# An antibody against an alpha-L-fucosidase C-terminal domain protein, swap by swap

The starting design is an antibody Fv that sits across a patch of loops and strands, its heavy chain (HC) mostly on the loops and its light chain (LC) reaching over the strands. Its target is an alpha-L-fucosidase C-terminal domain-containing protein from Acidobacteriaceae, and the sequence here may be just one domain of it.

Target sequence: MTSWMEVNGEAIYETRSWKISGEGPNMVKAGSFQGGSVSKLGEKDIRFTRNKANSVVYAIVLGWPAEPILISSLGLSAKTSPGKIARVELLGTAERFEWRQQADALRVALPKSYRPRVDYAAALKVMLA

Starting design: VH: QVQLVQSGAEVKKPGESVKVSCKASGYTFTDAVIHWVRQAPGQGLEWMGWIVPLNGETQYNEKFKGRVTITADKSTSTAYMELSSLRSEDTAVYYCAREYSTIDYWGQGTTVTVSS VL: DIQMTQSPSSLSASVGDRVTITCKASQNIYKFLAWYQQKPGKAPKLLISSASTLQSGVPSRFSGSGSGTDFTLTISSLQPEDFATYFCQQELIDPLTFGQGTKVEIK

Predicted complex (target, then binder):
């Protein structure tokens, strides 16, 4: 955790709750557990925070998926849509990677050339337009 | 039944503008994105841009930025594409199409002919 | 931008033949690929999404396969109504880009 926080602490420190706390197939809702569901292609367990200015959303993806990630809460037409996304960065690297905001999800393909030693989670910095 | 119905064919001269309409039915208009795609005679498909009808946000293919304007009217469930400063190479069939995760339903197309 | 290249540009085949059309992406697009059928004078029709997911109402003789950069559309037993042009389209990133098309002609 300490090593992870040295790279990814921006997504935690000095942040606020976003509109929702998370999404994914294993998301706990209102104190109940819903484990074991079959996920759609690219669906992952994700936690959300935001900066104080509400200009950045942090999407903390649990694990380090090799396949592209689909983040349904960040889609252009989602109920929780942040509006148009200007830029997506991965904390810990300046590597560029492909992302696309579609109607029902933000799609992110993590860069193959970067993987930290501590890979419990990938923190995406989502900058709003 | 999802349906996208476009306005009729247009004949234009170079330098003029054209505005094509796309009326959606059979789904909640604000739940999806509308794309515009064109096809010149005998050619492939070329993506022009999209609009989010919920809030009016747009994205354009850089090739058309500055000449294309995409709008939507939530009250009539209608999207519009306007292409200005027309040239002969803009002669094409113009399609609107709906996206949730994939572009799945297309309008019937609107032929725009640009000739002197 | 991601360039999509189809082969062949055209083909002629008989009813009942197995037809294979390929599509190559200029970079890894995982399984984010769609196939469309377009008949003369008509709008494209979605056949397959996510490389291999058959759309509702599309005959089971159509199938898609592949991932990464190399993708295939197969028609297992060509029917007269399959005379059309077929396009692939990458759905990973904007600008969305299409293959140049493959015209299938029935002998």
């Amino acid at each position: 955790m300490t090593s992870w926080m040295e790279v990814n602490g921006e997504a935690i420190y000095e942040t606020r709750s976003w509109k929702i706390s998370g999404e994914g197939p294993n998301m706990v809702k209102a104190g109940s557990f819903q484990g074991g569901s079959v996920s759609k292609l690219g669906e992952k367990d994700i936690r959300f925070t935001r900066n104080k200015a509400n200009s950045v959303v942090y999407a903390i993806v649990l694990g380090w998926p090799a396949e592209p990630i689909l983040i349904s809460s960040l889609g252009l037409s989602a109920k929780t849509s942040p509006g148009k996304i200007a830029r997506v960065e991965l904390l810990g690297t300046a590597e560029r990677f492909e992302w696309r905001q579609q109607a029902d999800a933000l799609r992110v393909a993590l860069p193959k050339s970067y993987r930290p030693r501590v890979d419990y989670a990938a923190a995406l910095k989502v900058m709003l337009a | 039944q999802v349906q996208l119905v476009q306005s009729g064919a247009e004949v234009k001269k170079p330098g003029e503008s054209v505005k094509v309409s796309c009326k959606a039915s059979g789904y909640t208009f604000t739940d999806a994105v509308i794309h515009w795609v064109r096809q010149a005679p005998g050619q492939g498909l070329e993506w022009m841009g999209w609009i989010v009808p919920l809030n009016g946000e747009t994205q354009y293919n850089e090739k058309f930025k500055g000449r294309v304007t995409i709008t939507a009217d939530k009250s009539t469930s209608t999207a519009y594409m306007e292409l200005s400063s027309l040239r002969s190479e803009d002669t094409a069939v113009y399609y609107c199409a709906r996206e949730y995760s994939t572009i799945d339903y297309w309008g019937q197309g609107t032929t725009v002919t640009v000739s002197s | 931008d991601i360039q999509m290249t189809q082969s062949p540009s055209s083909l002629s085949a008989s009813v009942g033949d197995r037809v294979t059309i390929t599509c190559k992406a200029s970079q890894n697009i995982y399984k984010f690929l769609a196939w469309y059928q377009q008949k003369p004078g008509k709008a494209p029709k979605l056949l397959i999404s996510s490389a291999s997911t058959l759309q509702s109402g599309v005959p089971s003789r159509f199938s898609g396969s592949g991932s990464g950069t190399d993708f295939t559309l197969t028609i297992s037993s060509l029917q007269p109504e399959d005379f059309a042009t077929y396009f692939c389209q990458q759905e990973l990133i904007d600008p969305l880009t299409f293959g140049q098309g493959t015209k299938v002609e029935i002998k």

Nothing here has been measured: the structures and all effects on binding are computed predictions. Numbering runs sequentially along each chain rather than by an antibody scheme. Antibody residues carry HC or LC, and unprefixed residues belong to the target.

At the start, HC V33, HC W50 and HC V52 gather around the target's hydrophobic L76, while HC E57, HC T58 and HC Q59 hydrogen-bond to K84. HC E99 and LC D94 form salt bridges with R100, and the rings of LC Y30 and LC F32 rest against P68. Each mutant is built on the best design so far, the current lead, and compared with it.

## CDR-L1, CDR-H2 and CDR-H1

Swapping Y to F at LC position 30 gives a predicted loss. The tyrosine, in CDR-L1, lies against P68 and A109, and phenylalanine lacks only its hydroxyl. The mutant cannot be placed reliably on the target, so there are no new contacts to explain why that matters.

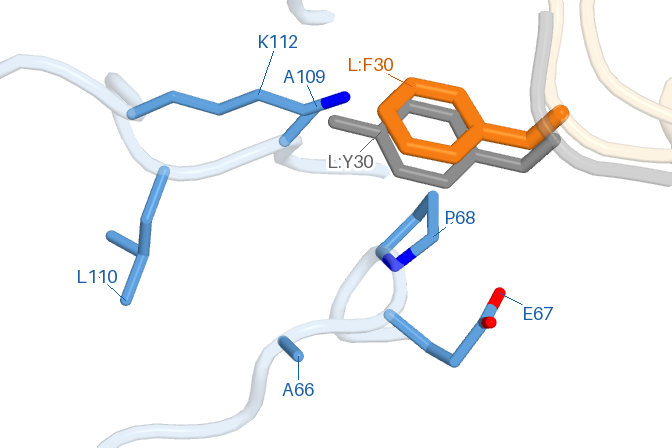
The Y to F swap at LC 30, with the old side chain in gray, the new one in orange and target residues, including P68 and A109, in blue. Here and below, any dashes link polar atoms that lie close in one sampled model; some don't hold up in repeat predictions, and the text doesn't count them.

N to R at HC position 55 also comes out as a predicted loss. This CDR-H2 asparagine only grazes G83, and the mutant has no trustworthy bound structure. A long, positive side chain may be unwelcome so near K84, though that is a guess.

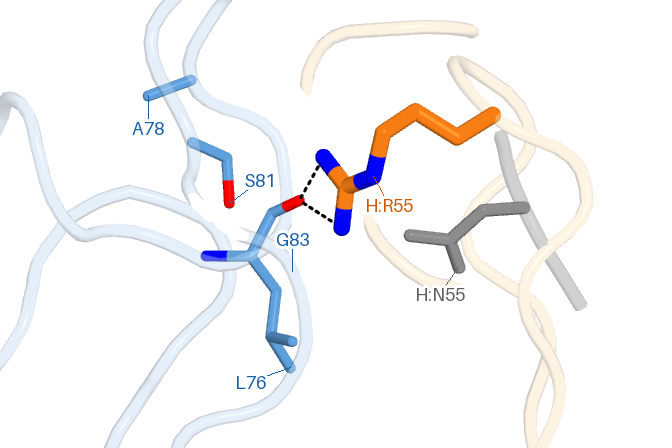
The N to R swap at HC 55, near L76, A78, S81 and G83.

With D to Y at HC position 31, a loss is again predicted. The aspartate in CDR-H1 just brushes S77, and how the tyrosine version sits is uncertain. Either the added bulk or the missing charge could be responsible. The starting design remains the current lead.

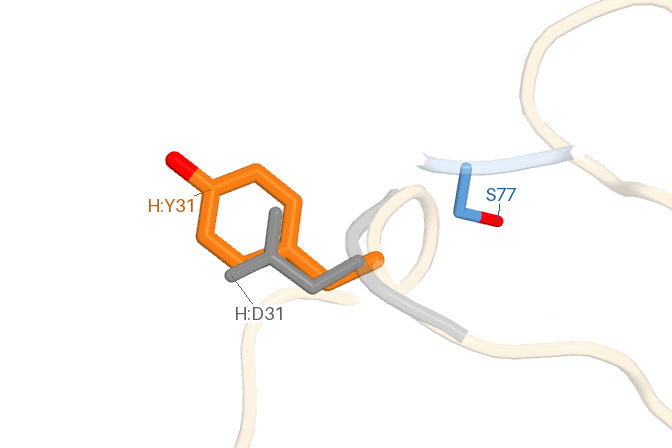
The D to Y swap at HC 31, beside S77.

## CDR-H3 and CDR-L3

The next mutant pairs Y to I at HC position 100 with I to S at LC position 93, and the result is a large predicted gain. HC Y100 made a backbone-to-backbone hydrogen bond with D104. Isoleucine keeps it, adds one with A103 and nestles against D104, while neighboring HC E99 gains a hydrogen bond to the A103 backbone. In CDR-L3, the serine gives up isoleucine's close contact with E98 and only skims E98 and R100.

A more compact side chain may let CDR-H3 settle closer to the target loop, but this mutant cannot separate the two swaps. Both are carried forward.

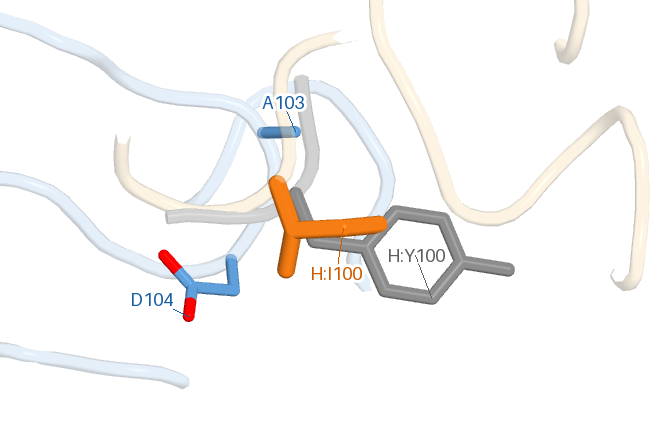
The Y to I swap at HC 100, with A103 and D104.

## Around K84, R100 and R107

Changing E to N at HC position 57 brings a large predicted loss. The CDR-H2 glutamate lay along G83 and K84 and hydrogen-bonded to the K84 backbone, whereas asparagine hardly reaches G83. The bond from HC E99 to A103 disappears too. Asparagine is both shorter and neutral, and either could matter beside a lysine.

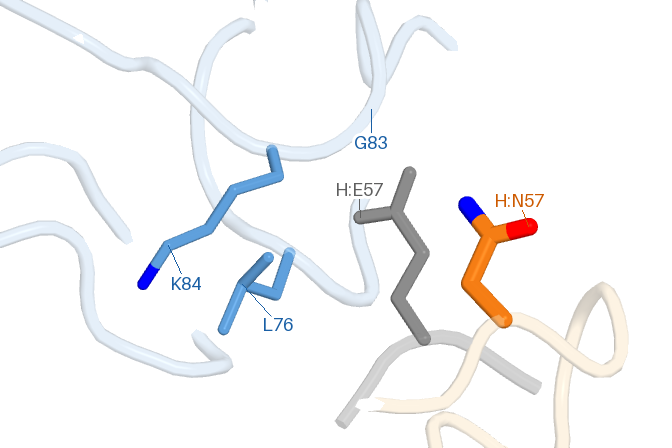
The E to N swap at HC 57, with L76, G83 and K84.

A large loss is also predicted for D to A at LC position 94. The aspartate's salt bridge with R100 is gone, and alanine finds no lasting contact in its place. That charge pair seems to be an important anchor for CDR-L3.

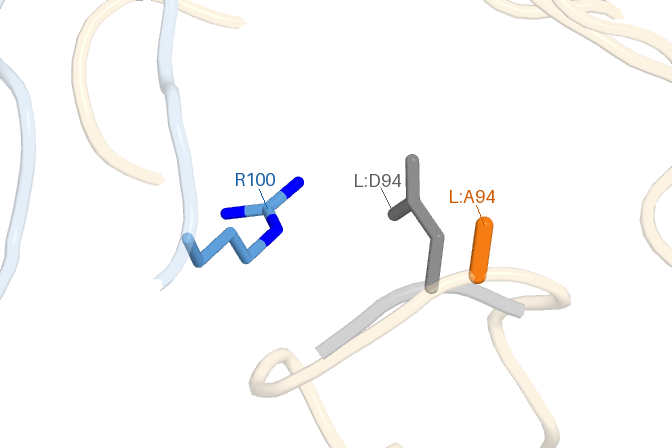
The D to A swap at LC 94, with R100.

Combining I to Y at HC position 100 with L to M at LC position 92 produces a large predicted loss. Methionine lies against E98 as leucine did, and makes a backbone hydrogen bond to R107. The tyrosine, however, loses the backbone bonds with A103 and D104, and HC E99 lets go of A103. The contacts point toward CDR-H3, although neither swap is isolated here.

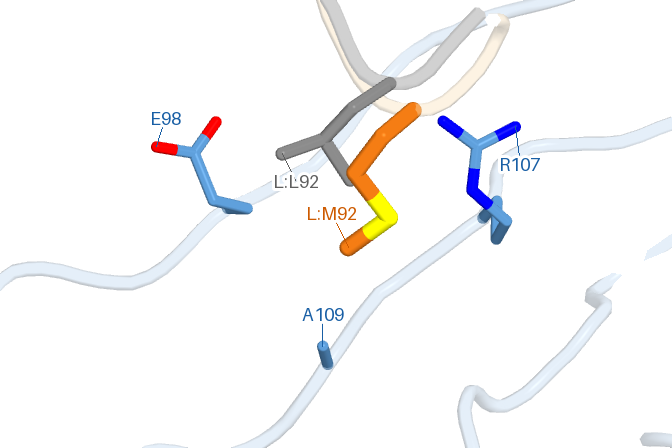
The L to M swap at LC 92, with E98, R107 and A109.

E to D at HC position 57 earns a predicted gain and joins the current lead. Aspartate keeps the contact with K84 and the hydrogen bond to its backbone, but no longer leans on G83. Since the similarly sized asparagine fared poorly, negative charge is probably what suits this spot. The contacts do not show why the shorter acid is preferred, though it may have less flexibility to lose on binding.

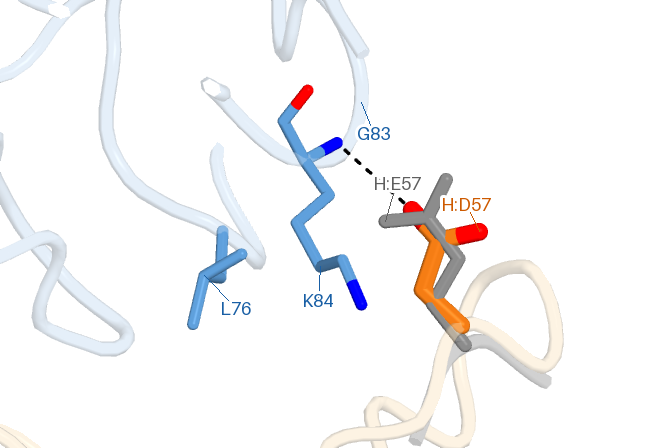
The E to D swap at HC 57, with L76, G83 and K84.

## Around A103, D104 and S77

On its own, I to Y at HC position 100 is a predicted loss. This time tyrosine retains the backbone bonds with A103 and D104, but it lacks isoleucine's snug fit against D104. This supports giving the isoleucine at least some credit for the earlier paired gain.

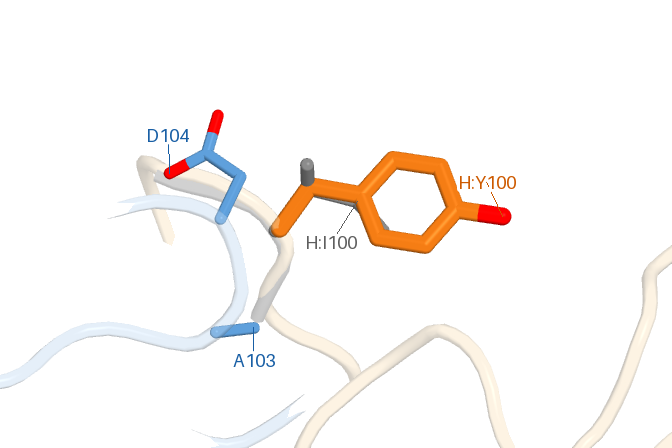
The I to Y swap at HC 100, with A103 and D104.

Making D to H at HC position 31 together with Y to L at LC position 30 leads to a large predicted loss. In the current lead, HC D31 lightly touches S77 and A103, and LC Y30 rests on A109. The mutant has no dependable placement, so its contacts cannot say which swap is costly.

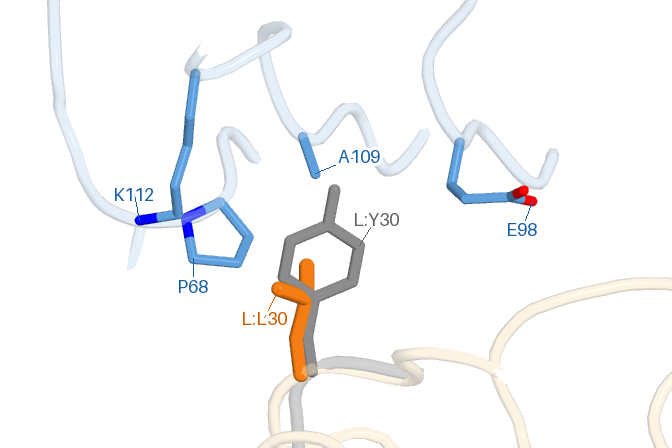
The Y to L swap at LC 30, with P68, E98, A109 and K112.

Taken alone, D to H at HC position 31 gives a large predicted loss, so it could account for the previous result. Histidine grazes S77 and A103 just as aspartate did, but elsewhere HC W50 comes away from K84 and HC I100 loses its backbone bond with A103. With both histidine and tyrosine disfavored, a small acidic residue here may help seat the heavy chain indirectly.

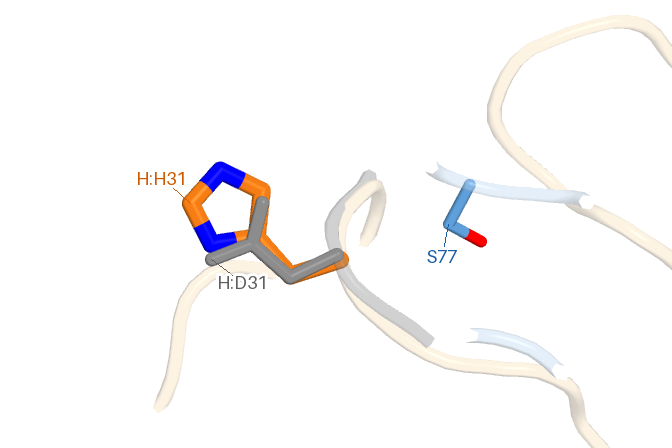
The D to H swap at HC 31, beside S77.

For I to N at HC position 100, the prediction is a loss. Asparagine holds the backbone bond with D104 but gives up both the bond with A103 and the close fit on D104. Being smaller than tyrosine is apparently not enough.

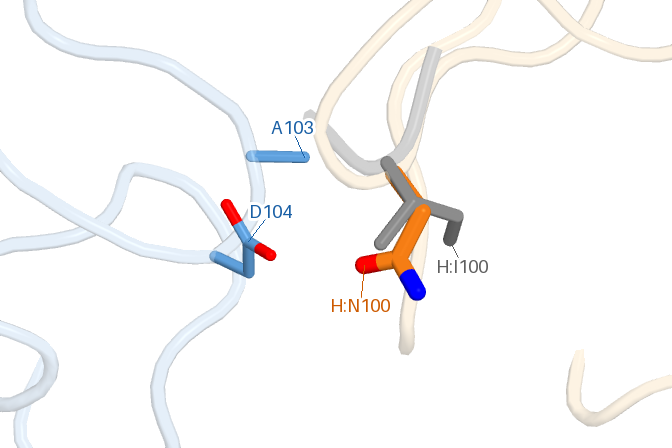
The I to N swap at HC 100, with A103 and D104.

I to F at HC position 100 likewise yields a predicted loss. The backbone bonds survive, but the packing against D104 does not, and HC W50 and HC Q59 lose their hold on K84. Tyrosine, asparagine and phenylalanine all miss that D104 contact, suggesting that isoleucine's compact, branched shape matters beyond simply being hydrophobic.

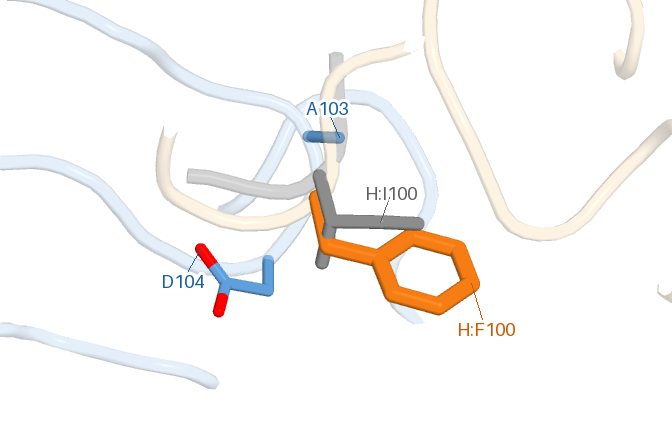
The I to F swap at HC 100, with A103 and D104.

Swapping L to G at HC position 54 leaves predicted binding about the same. The CDR-H2 leucine sat against S77, and glycine makes no persistent contact, so that interaction appears dispensable. The current lead keeps its leucine.

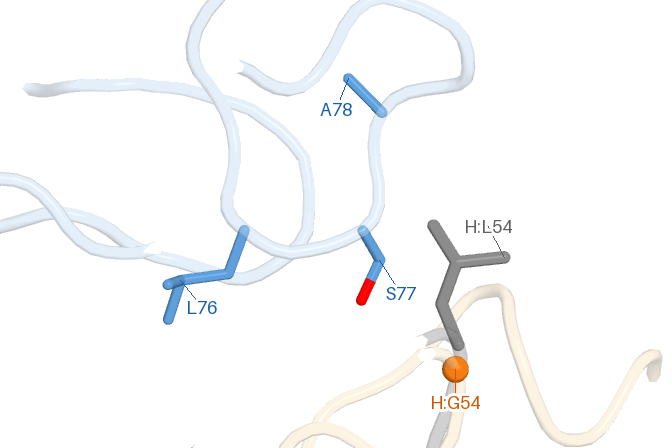
The L to G swap at HC 54, with L76, S77 and A78.

## Around Q102 and the flanking contacts

S to N at HC position 101 makes no real difference to the prediction. Both small polar side chains sit in CDR-H3 at the fringe of Q102 and D104, so there seems little to gain or lose. The serine stays.

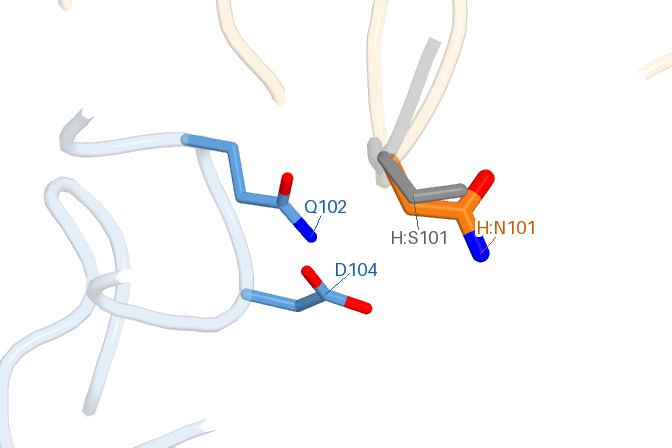
The S to N swap at HC 101, with Q102 and D104.

A mutant with A to L at HC position 32 and L to V at LC position 92 shows a large predicted loss. Beforehand, the HC A32 backbone hydrogen-bonds to S77, while LC L92 lies against E98 and bonds to R107 through its backbone. Afterward, no convincing bound arrangement emerges. Extra bulk in CDR-H1 or branching near the CDR-L3 backbone might disturb those bonds, but neither swap is tried alone.

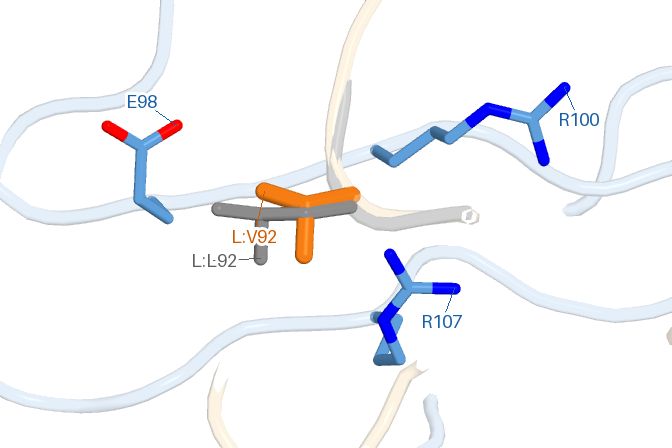
The L to V swap at LC 92, laid onto the earlier design's pose, with E98, R100 and R107.

E to Y at HC position 99 delivers a predicted gain and is carried forward. The glutamate had a salt bridge with R100, a hydrogen bond to the A103 backbone and contact with Q102, of which tyrosine keeps only the last. HC D57, HC T58 and HC Q59 also lose their hydrogen bonds to K84. In exchange, HC S101 closes in on Q102 and LC F32 settles against E98 and R100. The ring seems to encourage a different seating, in which new packing outweighs the lost polar bonds.

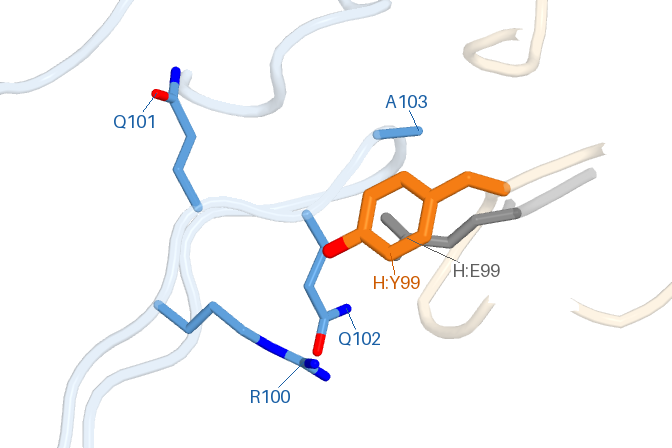
The E to Y swap at HC 99, with R100, Q101, Q102 and A103.

## The whole interface

The best design overall carries E to D at HC position 57, E to Y at HC position 99, Y to I at HC position 100 and I to S at LC position 93. Together they give a large predicted gain over the start.

Final design: VH: QVQLVQSGAEVKKPGESVKVSCKASGYTFTDAVIHWVRQAPGQGLEWMGWIVPLNGDTQYNEKFKGRVTITADKSTSTAYMELSSLRSEDTAVYYCARYISTIDYWGQGTTVTVSS VL: DIQMTQSPSSLSASVGDRVTITCKASQNIYKFLAWYQQKPGKAPKLLISSASTLQSGVPSRFSGSGSGTDFTLTISSLQPEDFATYFCQQELSDPLTFGQGTKVEIK

Its modelled interface is only moderately confident, and several partners have changed. LC E91 now forms the salt bridge with R100, LC D94 pairs with K84, and LC Y30 lies against F97 and E98.

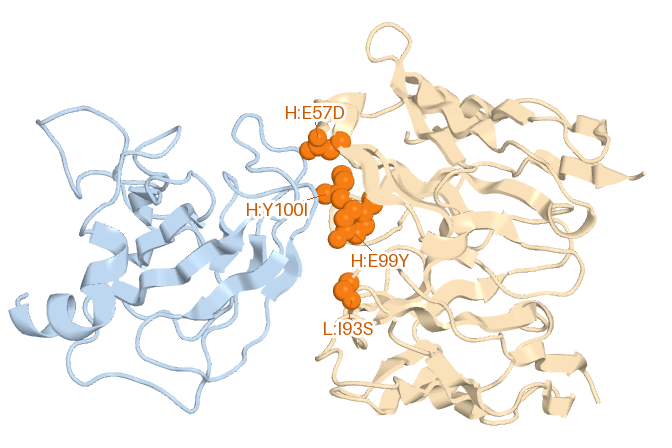
The final complex, with the target in pale blue, the antibody in pale orange and side chains that differ from the start as orange spheres.

## What this target wants

In CDR-H3, the predictions favor tyrosine at HC 99 against Q102, and compact, branched isoleucine at HC 100, fitting against D104 with its backbone bonded to A103. They also favor acids near the target's positive residues: aspartate at LC 94 and at HC 57, although both were tested before the interface shifted.

The final model also covers L76 with hydrophobic HC V33, HC W50 and HC V52, and meets R100 with aromatic LC F32 and acidic LC E91. None of these was swapped, so the case for them rests on structure alone. Serine at LC 93 was never isolated, while HC 54 and HC 101 each tolerated the swap tried.

The predictions argue against aromatic residues or asparagine at HC 100, neutral replacements for the acids at HC 57 and LC 94, arginine at HC 55 and phenylalanine at LC 30. They also disfavor rings in place of the aspartate at HC 31, even though that residue scarcely meets the target.